The target is a non-specific serine/threonine protein kinase from Pentapetalae.

Target sequence: MSSIAISYGENGPVFCGLKSDGSHLVTCYGSNSAIIYGTPAHFPFMGLTAGDGFVCGLLVDSNQPYCWGSSRYVQMGVPQPMIKGAEYLEISAGDYHLCGLREPLTGRLRNYSLVDCWGYNMTRSYRFDGQLQSISAGSEFNCGLFSQNRTVFCWGMKLVAG

Starting binder: MTKEEILEVFKKDVEKEIKDAIESIEEIIKTTPDGEARTYSIKQVLSHLAVMIELALIEFKLELKELEK

Predicted complex (target, then binder):
Amino acid sequence: MSSIAISYGENGPVFCGLKSDGSHLVTCYGSNSAIIYGTPAHFPFMGLTAGDGFVCGLLVDSNQPYCWGSSRYVQMGVPQPMIKGAEYLEISAGDYHLCGLREPLTGRLRNYSLVDCWGYNMTRSYRFDGQLQSISAGSEFNCGLFSQNRTVFCWGMKLVAG
Amino acid sequence: MTKEEILEVFKKDVEKEIKDAIESIEEIIKTTPDGEARTYSIKQVLSHLAVMIELALIEFKLELKELEK
């Protein structure tokens, strides 16, 4: 996951980054007051991602997402830690949604992957047949990279036929 | 394992997932005001539950296949 994230939208741009001193603490600069004044002072993050008017980080201690920003993302159900026991390898935000790649399954389920998504028209969980190495969210769609055959699969709204 | 033991594991896994979903919904109701955010959060919990039940069923089927070897 990236150590920086840029939120761009109607409330103006915000740049957030993890401090280089190894604290994993975030600092933000920009014009969106909900993001700026909502920035947690004491939460260490593994990485950052951002959407329209919000920022999320993956918490170091719990491997769960934590998001802050305008009330719009809250109305869309972008996460509070609402899936008990869930831990994520990475998270990626689109304009109005967030997806997280769950930690790898084990045993007989090891060839399946889980992705949990929250937000506008994206609120659901997915089971994929294959091991996902990574995910990336677009504006209104998502893509994942399968590790075994190195193929990309995309899902969501307004996809252009390839 | 016997077929009965495999079935019991499946039942316990489903029961755990249902319990976890109920607890998550109770927490959402306590912490999220009535409105769109609460609705989307509950929808996510139910979608996740459906996926976890599907995984439990997949594992059950795979355990039965291994027993038949």

Every structure and every effect on binding described here comes from computation, not experiment.

Problem. I'm tempted to drop E27F+H48N from the panel. Would I miss a better binder than the start?

Solution. Yes, keep it; predicted binding improves. Binder Phe27 brushes target Val78 and Pro79, where glutamate had no steady partner. Asn48, like histidine, rests on target Ile83 and hydrogen-bonds to Arg102. Binder Ser24 and Ala37 gain hydrogen bonds to the target backbone. Neither mutation can be credited alone, and both enter the baseline, the design we build on.

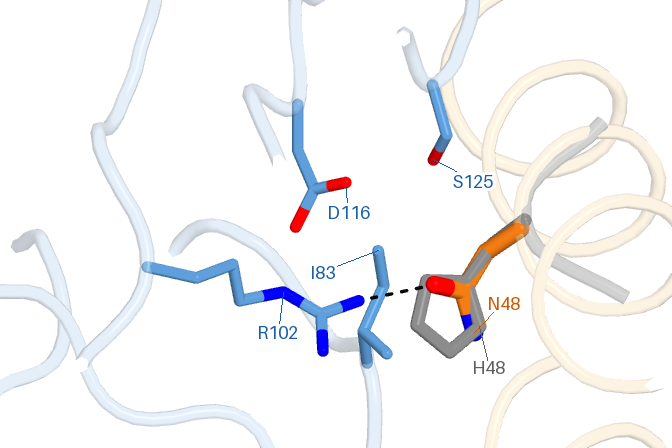
H48N beside target Ile83 and Arg102, with the old side chain gray, the new one orange and target residues blue. In every panel, a dashed line is a polar contact in that particular model; the text goes by what most predictions agree on, which may be fewer bonds.

Problem. Were the binder to carry N48D+L55I+E59R+E63D, how would it fare against the baseline?

Solution. Far worse, by prediction. No reliable pose emerges, so we can only infer a cause: binder Arg59 may repel target Arg108, or Asp48 may repel target Asp116.

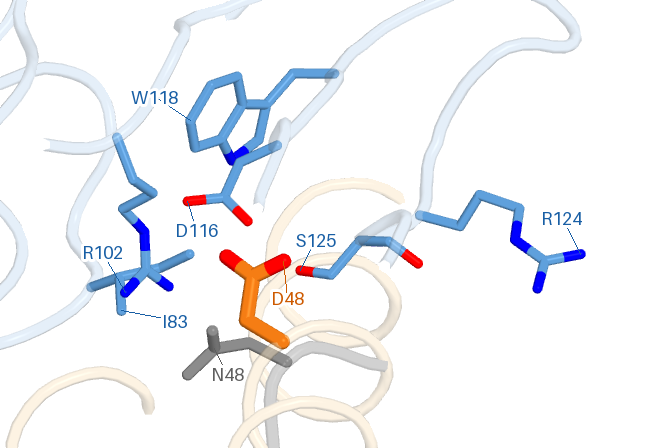
N48D, overlaid on the baseline pose, near target Arg102 and Asp116.

Problem. True or false: relative to the baseline, D20Q+E23L+F27M+E59K changes binding very little.

Solution. False; predicted binding deteriorates sharply, and the mutant's placement is uncertain. Binder Asp20 and Glu23 both form salt bridges with target Lys84 in the baseline, so neutralizing them plausibly removes an anchor.

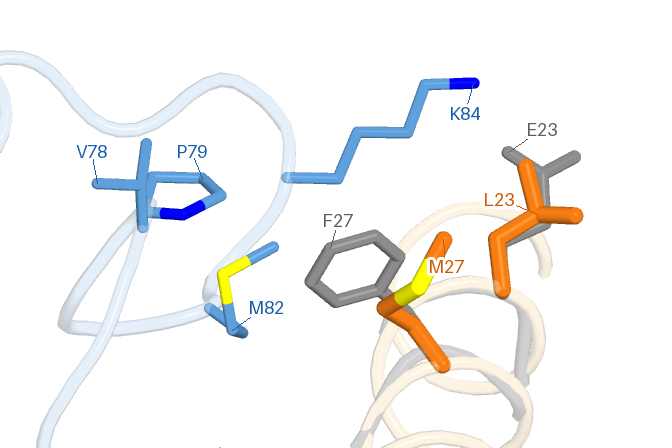
F27M+E23L, overlaid on the baseline pose, near target Val78, Pro79 and Lys84.

Problem. Can A37S+L55I be regarded as beneficial for engaging the target?

Solution. No, it is predicted to be detrimental. Binder Ser37 adds a hydrogen bond to target Gln75, and Ile55 keeps leucine's partners, but binder Ile58 loses target Leu109. The contacts offer no clear explanation.

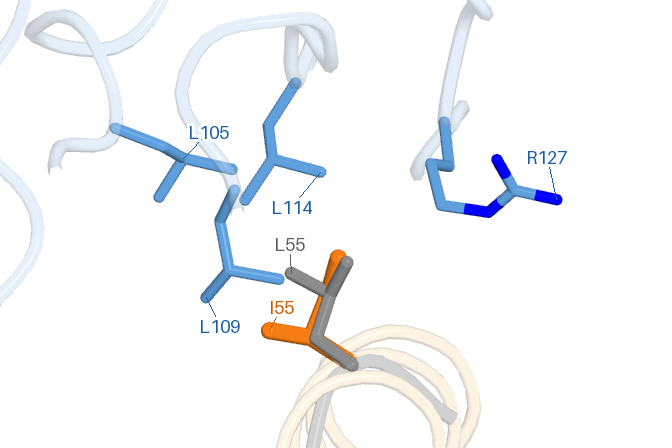
L55I among target Leu109, Leu114 and Arg127.

Problem. Suppose I drop E59Q+E63D. Am I missing a better binder?

Solution. No, it is expected to bind about like the baseline, which stays. Binder Gln59 lies against target Arg108 and Leu109, while the shorter Asp63 gives up packing on Arg108 but keeps the salt bridge. Charge may matter more than length at 63.

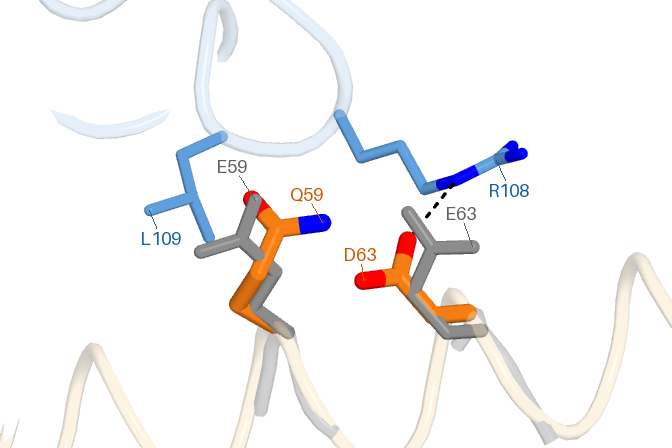
E59Q+E63D beside target Arg108 and Leu109.

Problem. How would a binder carrying T32Q+N48Q+I58W+E66T compare with the baseline?

Solution. The prediction is far worse, with no dependable pose. Binder Asn48 and Ile58 both sit against the target in the baseline, so larger replacements may crowd it, though no mutation is isolated.

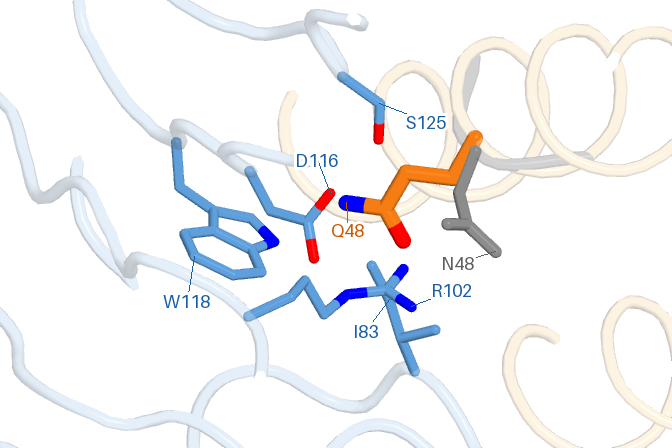
N48Q, overlaid on the baseline pose, near target Ile83 and Arg102.

Problem. True or false: E36Q+K43L+S47D+N48L leaves binding close to the baseline.

Solution. False; computed binding falls steeply, and no convincing complex forms. Binder Gln36 cannot keep glutamate's salt bridge to target Arg72, nor Leu48 asparagine's hydrogen bond to target Arg102. Either loss could contribute.

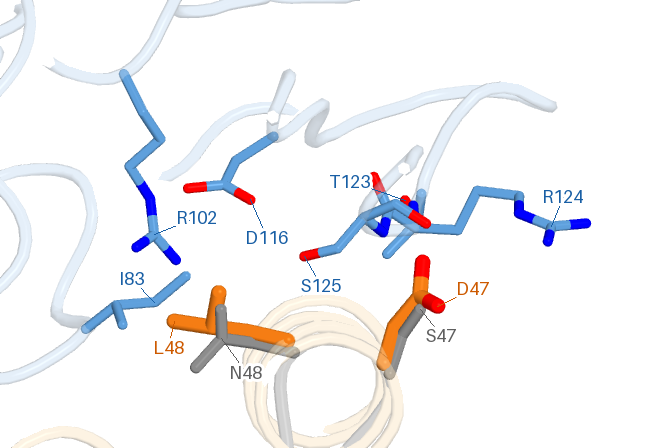
S47D+N48L, overlaid on the baseline pose, near target Arg102, Arg124 and Ser125.

Problem. Does F27R+E36D count as beneficial?

Solution. No, it is modelled as detrimental. Binder Arg27 gains a hydrogen bond to the backbone of target Pro81, but Asp36 loses the salt bridge to target Arg72, perhaps for lack of reach. Binder Ser24 and Ala37 also lose their bonds to the target backbone.

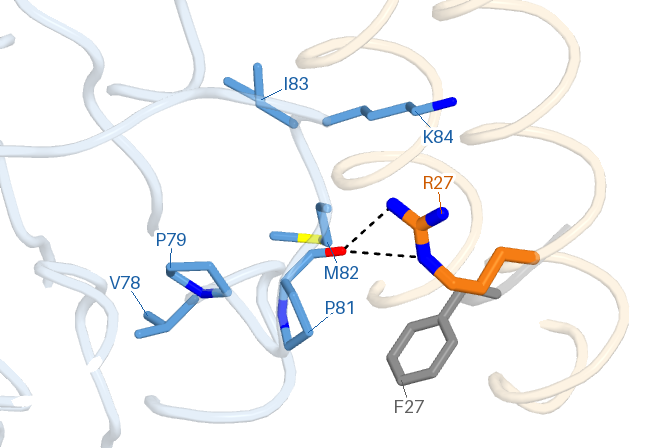
F27R near target Val78, Pro79 and Pro81.

Problem. I'm tempted to set S47L+V51L aside. Would that cost us a better binder?

Solution. No, drop it; predicted binding declines. Binder Leu51 reaches more of the target than valine, but Leu47 lacks the hydroxyl that bonds to the backbone of target Ser125. Binder Glu54 and Leu55 lose some packing too, suggesting that the added bulk displaces neighbors.

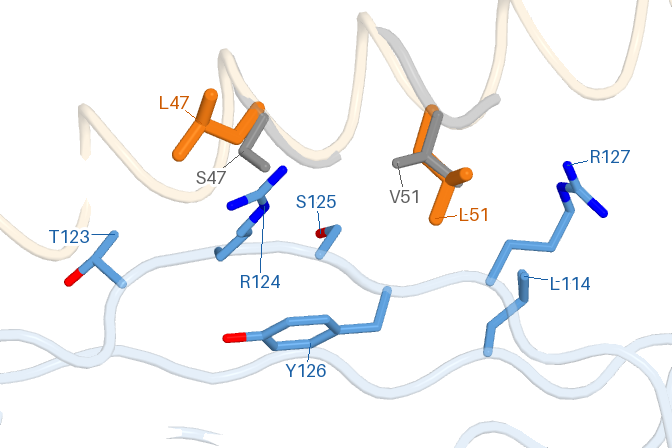
S47L+V51L against target Leu114, Thr123, Ser125 and Arg127.

Problem. With F27Y+Y40K+L62A+E63F, how would the binder fare?

Solution. Worse than the baseline, the prediction says. Binder Lys40 only skims target Tyr73, Gly119 and Thr123, where tyrosine packed. At target Arg108, Ala62 hardly reaches and Phe63 cannot form a salt bridge; a new one from binder Glu66 apparently does not compensate.

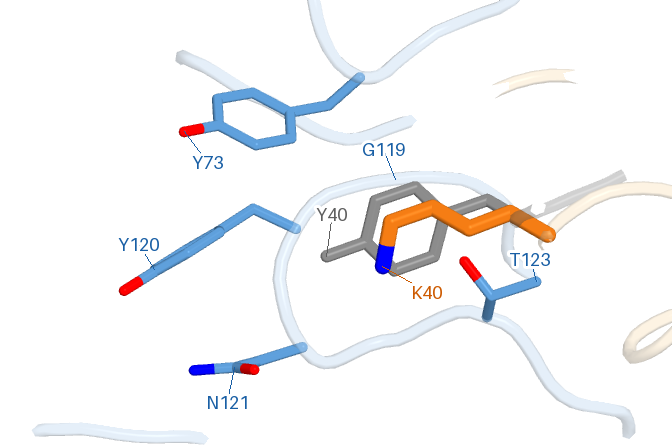
Y40K near target Tyr73, Gly119 and Thr123.

Problem. True or false: E23K+I58Y makes little difference to binding.

Solution. False; predicted binding drops far below the baseline. Binder Lys23 replaces a salt bridge to target Lys84 with a like charge, and Tyr58 loses isoleucine's contact with target Arg127. Both are plausible culprits.

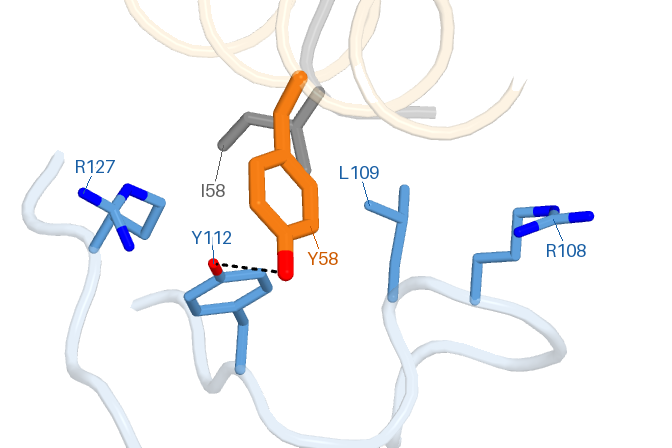
I58Y beside target Leu109, Tyr112 and Arg127.

Problem. Can we regard Y40D+Q44L+L62M+E63D as beneficial?

Solution. Yes, it is predicted to help, and it becomes the baseline. Binder Leu44 trades glutamine's hydrogen bonds for broader packing that includes target Pro81, Ile83 and Trp118. Asp40 makes only glancing contact, while Met62 and Asp63 stay on target Arg108. Matching a greasy patch with leucine is the likeliest gain, though it is never tested alone.

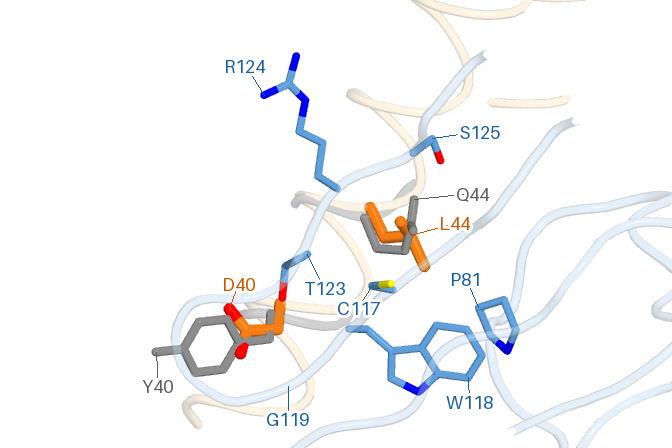
Q44L+Y40D near target Pro81, Trp118, Gly119 and Thr123.

Problem. If I drop D20N+S41N+L44N+E54D, do I overlook a better binder?

Solution. No, drop it; predicted binding declines greatly. Binder Asn44 covers less of that patch than leucine, and Asn20 loses the salt bridge to target Lys84. These losses seem to outweigh Asn41's new hydrogen bond to target Gln75. Asp54 still pairs with target Arg127.

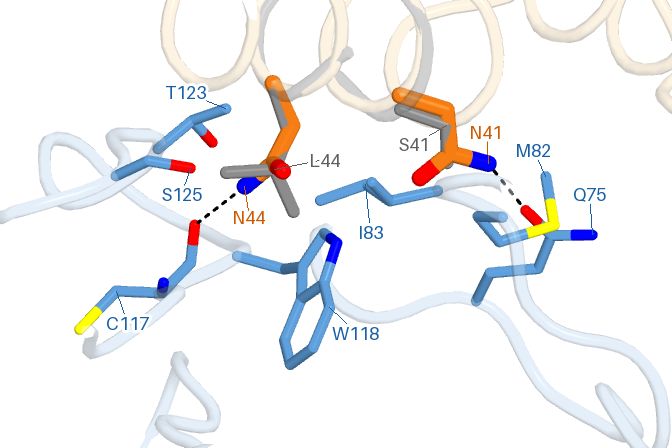
L44N+S41N near target Gln75, Met82, Ile83 and Trp118.

Problem. Were the binder to carry T39I+D40N, where would it stand?

Solution. It is predicted to bind better, and becomes the baseline. Unlike aspartate, binder Asn40 can donate hydrogen bonds, and it bonds to target Thr123 and the backbone of Tyr73. Binder Ala37 regains a backbone bond to target Arg72. Ile39, like threonine, has no lasting target contact, so Asn40 probably matters more.

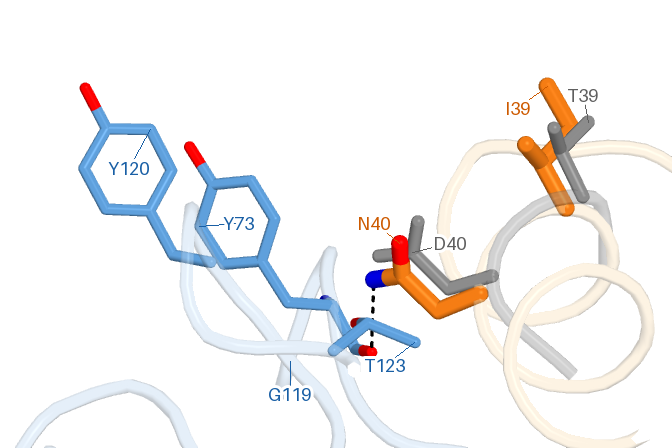
T39I+D40N near target Tyr73, Gly119 and Thr123.

Problem. True or false: compared with the baseline, E36R+N48Q hardly changes binding.

Solution. False; modelled binding deteriorates. Binder Arg36 puts a positive charge beside target Arg72, where glutamate made a salt bridge. Gln48 loses asparagine's hydrogen bonds to target Arg102 and Ser125, suggesting that the longer amide fits poorly.

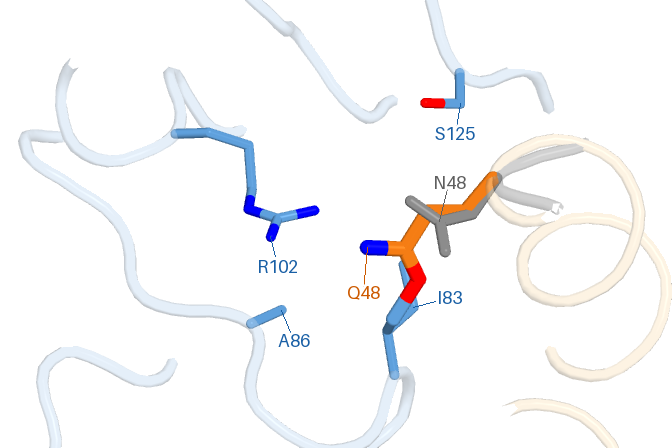
N48Q beside target Ile83, Arg102 and Ser125.

Problem. Is P33R+E59D beneficial for engaging the target?

Solution. No, it is predicted to be inconsequential, and the baseline stands. Binder Pro33 had little contact to lose, and Asp59 preserves glutamate's salt bridge to target Arg108 and its packing against Leu109.

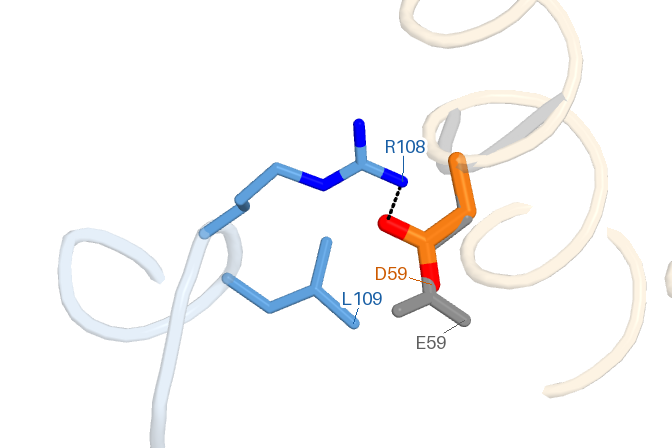
E59D beside target Arg108 and Leu109.

Problem. I'm tempted to leave out I28E+E54L. Would I miss a better binder?

Solution. No, leave it out; predicted binding is far weaker. Binder Glu28 loses isoleucine's close fit against target Met82, and Leu54 touches target Arg127 without glutamate's salt bridge. Each site seems to receive the chemistry that suits the other.

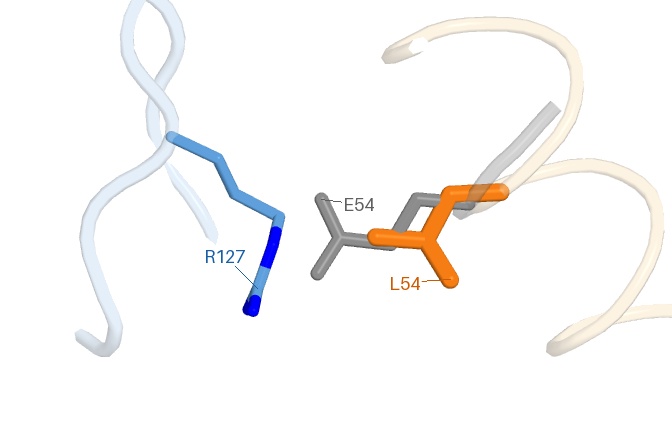
E54L beside target Arg127.

Problem. How would a binder with S24I+A37S fare against the baseline?

Solution. Worse, by prediction. Binder Ile24 packs against target Ile83 and Lys84 but forfeits serine's hydrogen bonds to the backbone of Met82 and Lys84. Ser37 keeps alanine's contacts, which points toward position 24, although both mutants containing A37S fall short.

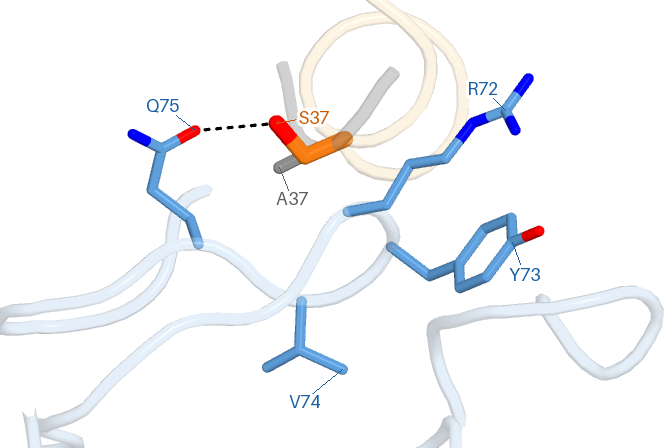
A37S beside target Arg72, Tyr73, Val74 and Gln75.

The best design overall carries E27F+T39I+Y40N+Q44L+H48N+L62M+E63D and is predicted to bind far better than the start, with a confidently modelled interface.

Final binder: MTKEEILEVFKKDVEKEIKDAIESIEFIIKTTPDGEARINSIKLVLSNLAVMIELALIEFKMDLKELEK

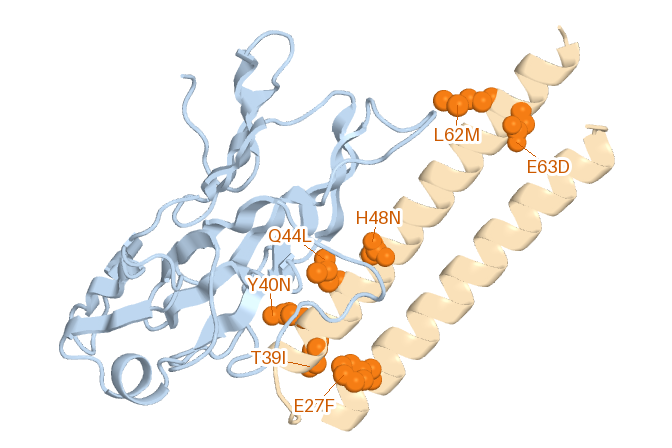
The final complex, with the target pale blue, the binder pale orange and side chains that differ from the start as orange spheres.

So what does this target want? Since mutations always come in groups here, each preference is an inference. The predictions favor binder acids facing the target's positive charges: Asp20 and Glu23 at Lys84, Glu36 at Arg72, Glu54 at Arg127, and either acid at positions 59 and 63 beside Arg108.

They favor nonpolar side chains between those anchors: binder Phe27 and Ile28 on target Met82, Leu44 on target Pro81, Ile83 and Trp118, and Leu55 and Ile58 around target Leu109, Tyr112 and Leu114. They also favor compact hydrogen-bonding residues in the binder, namely Ser24, Asn40, Ser47 and Asn48, with a small Ala37 against the target backbone.

The predictions argue against neutralizing or reversing the acids that face target Lys84, Arg72 and Arg127, making binder positions 28 or 44 polar, and putting bulkier side chains at 24, 47, 48 or 58.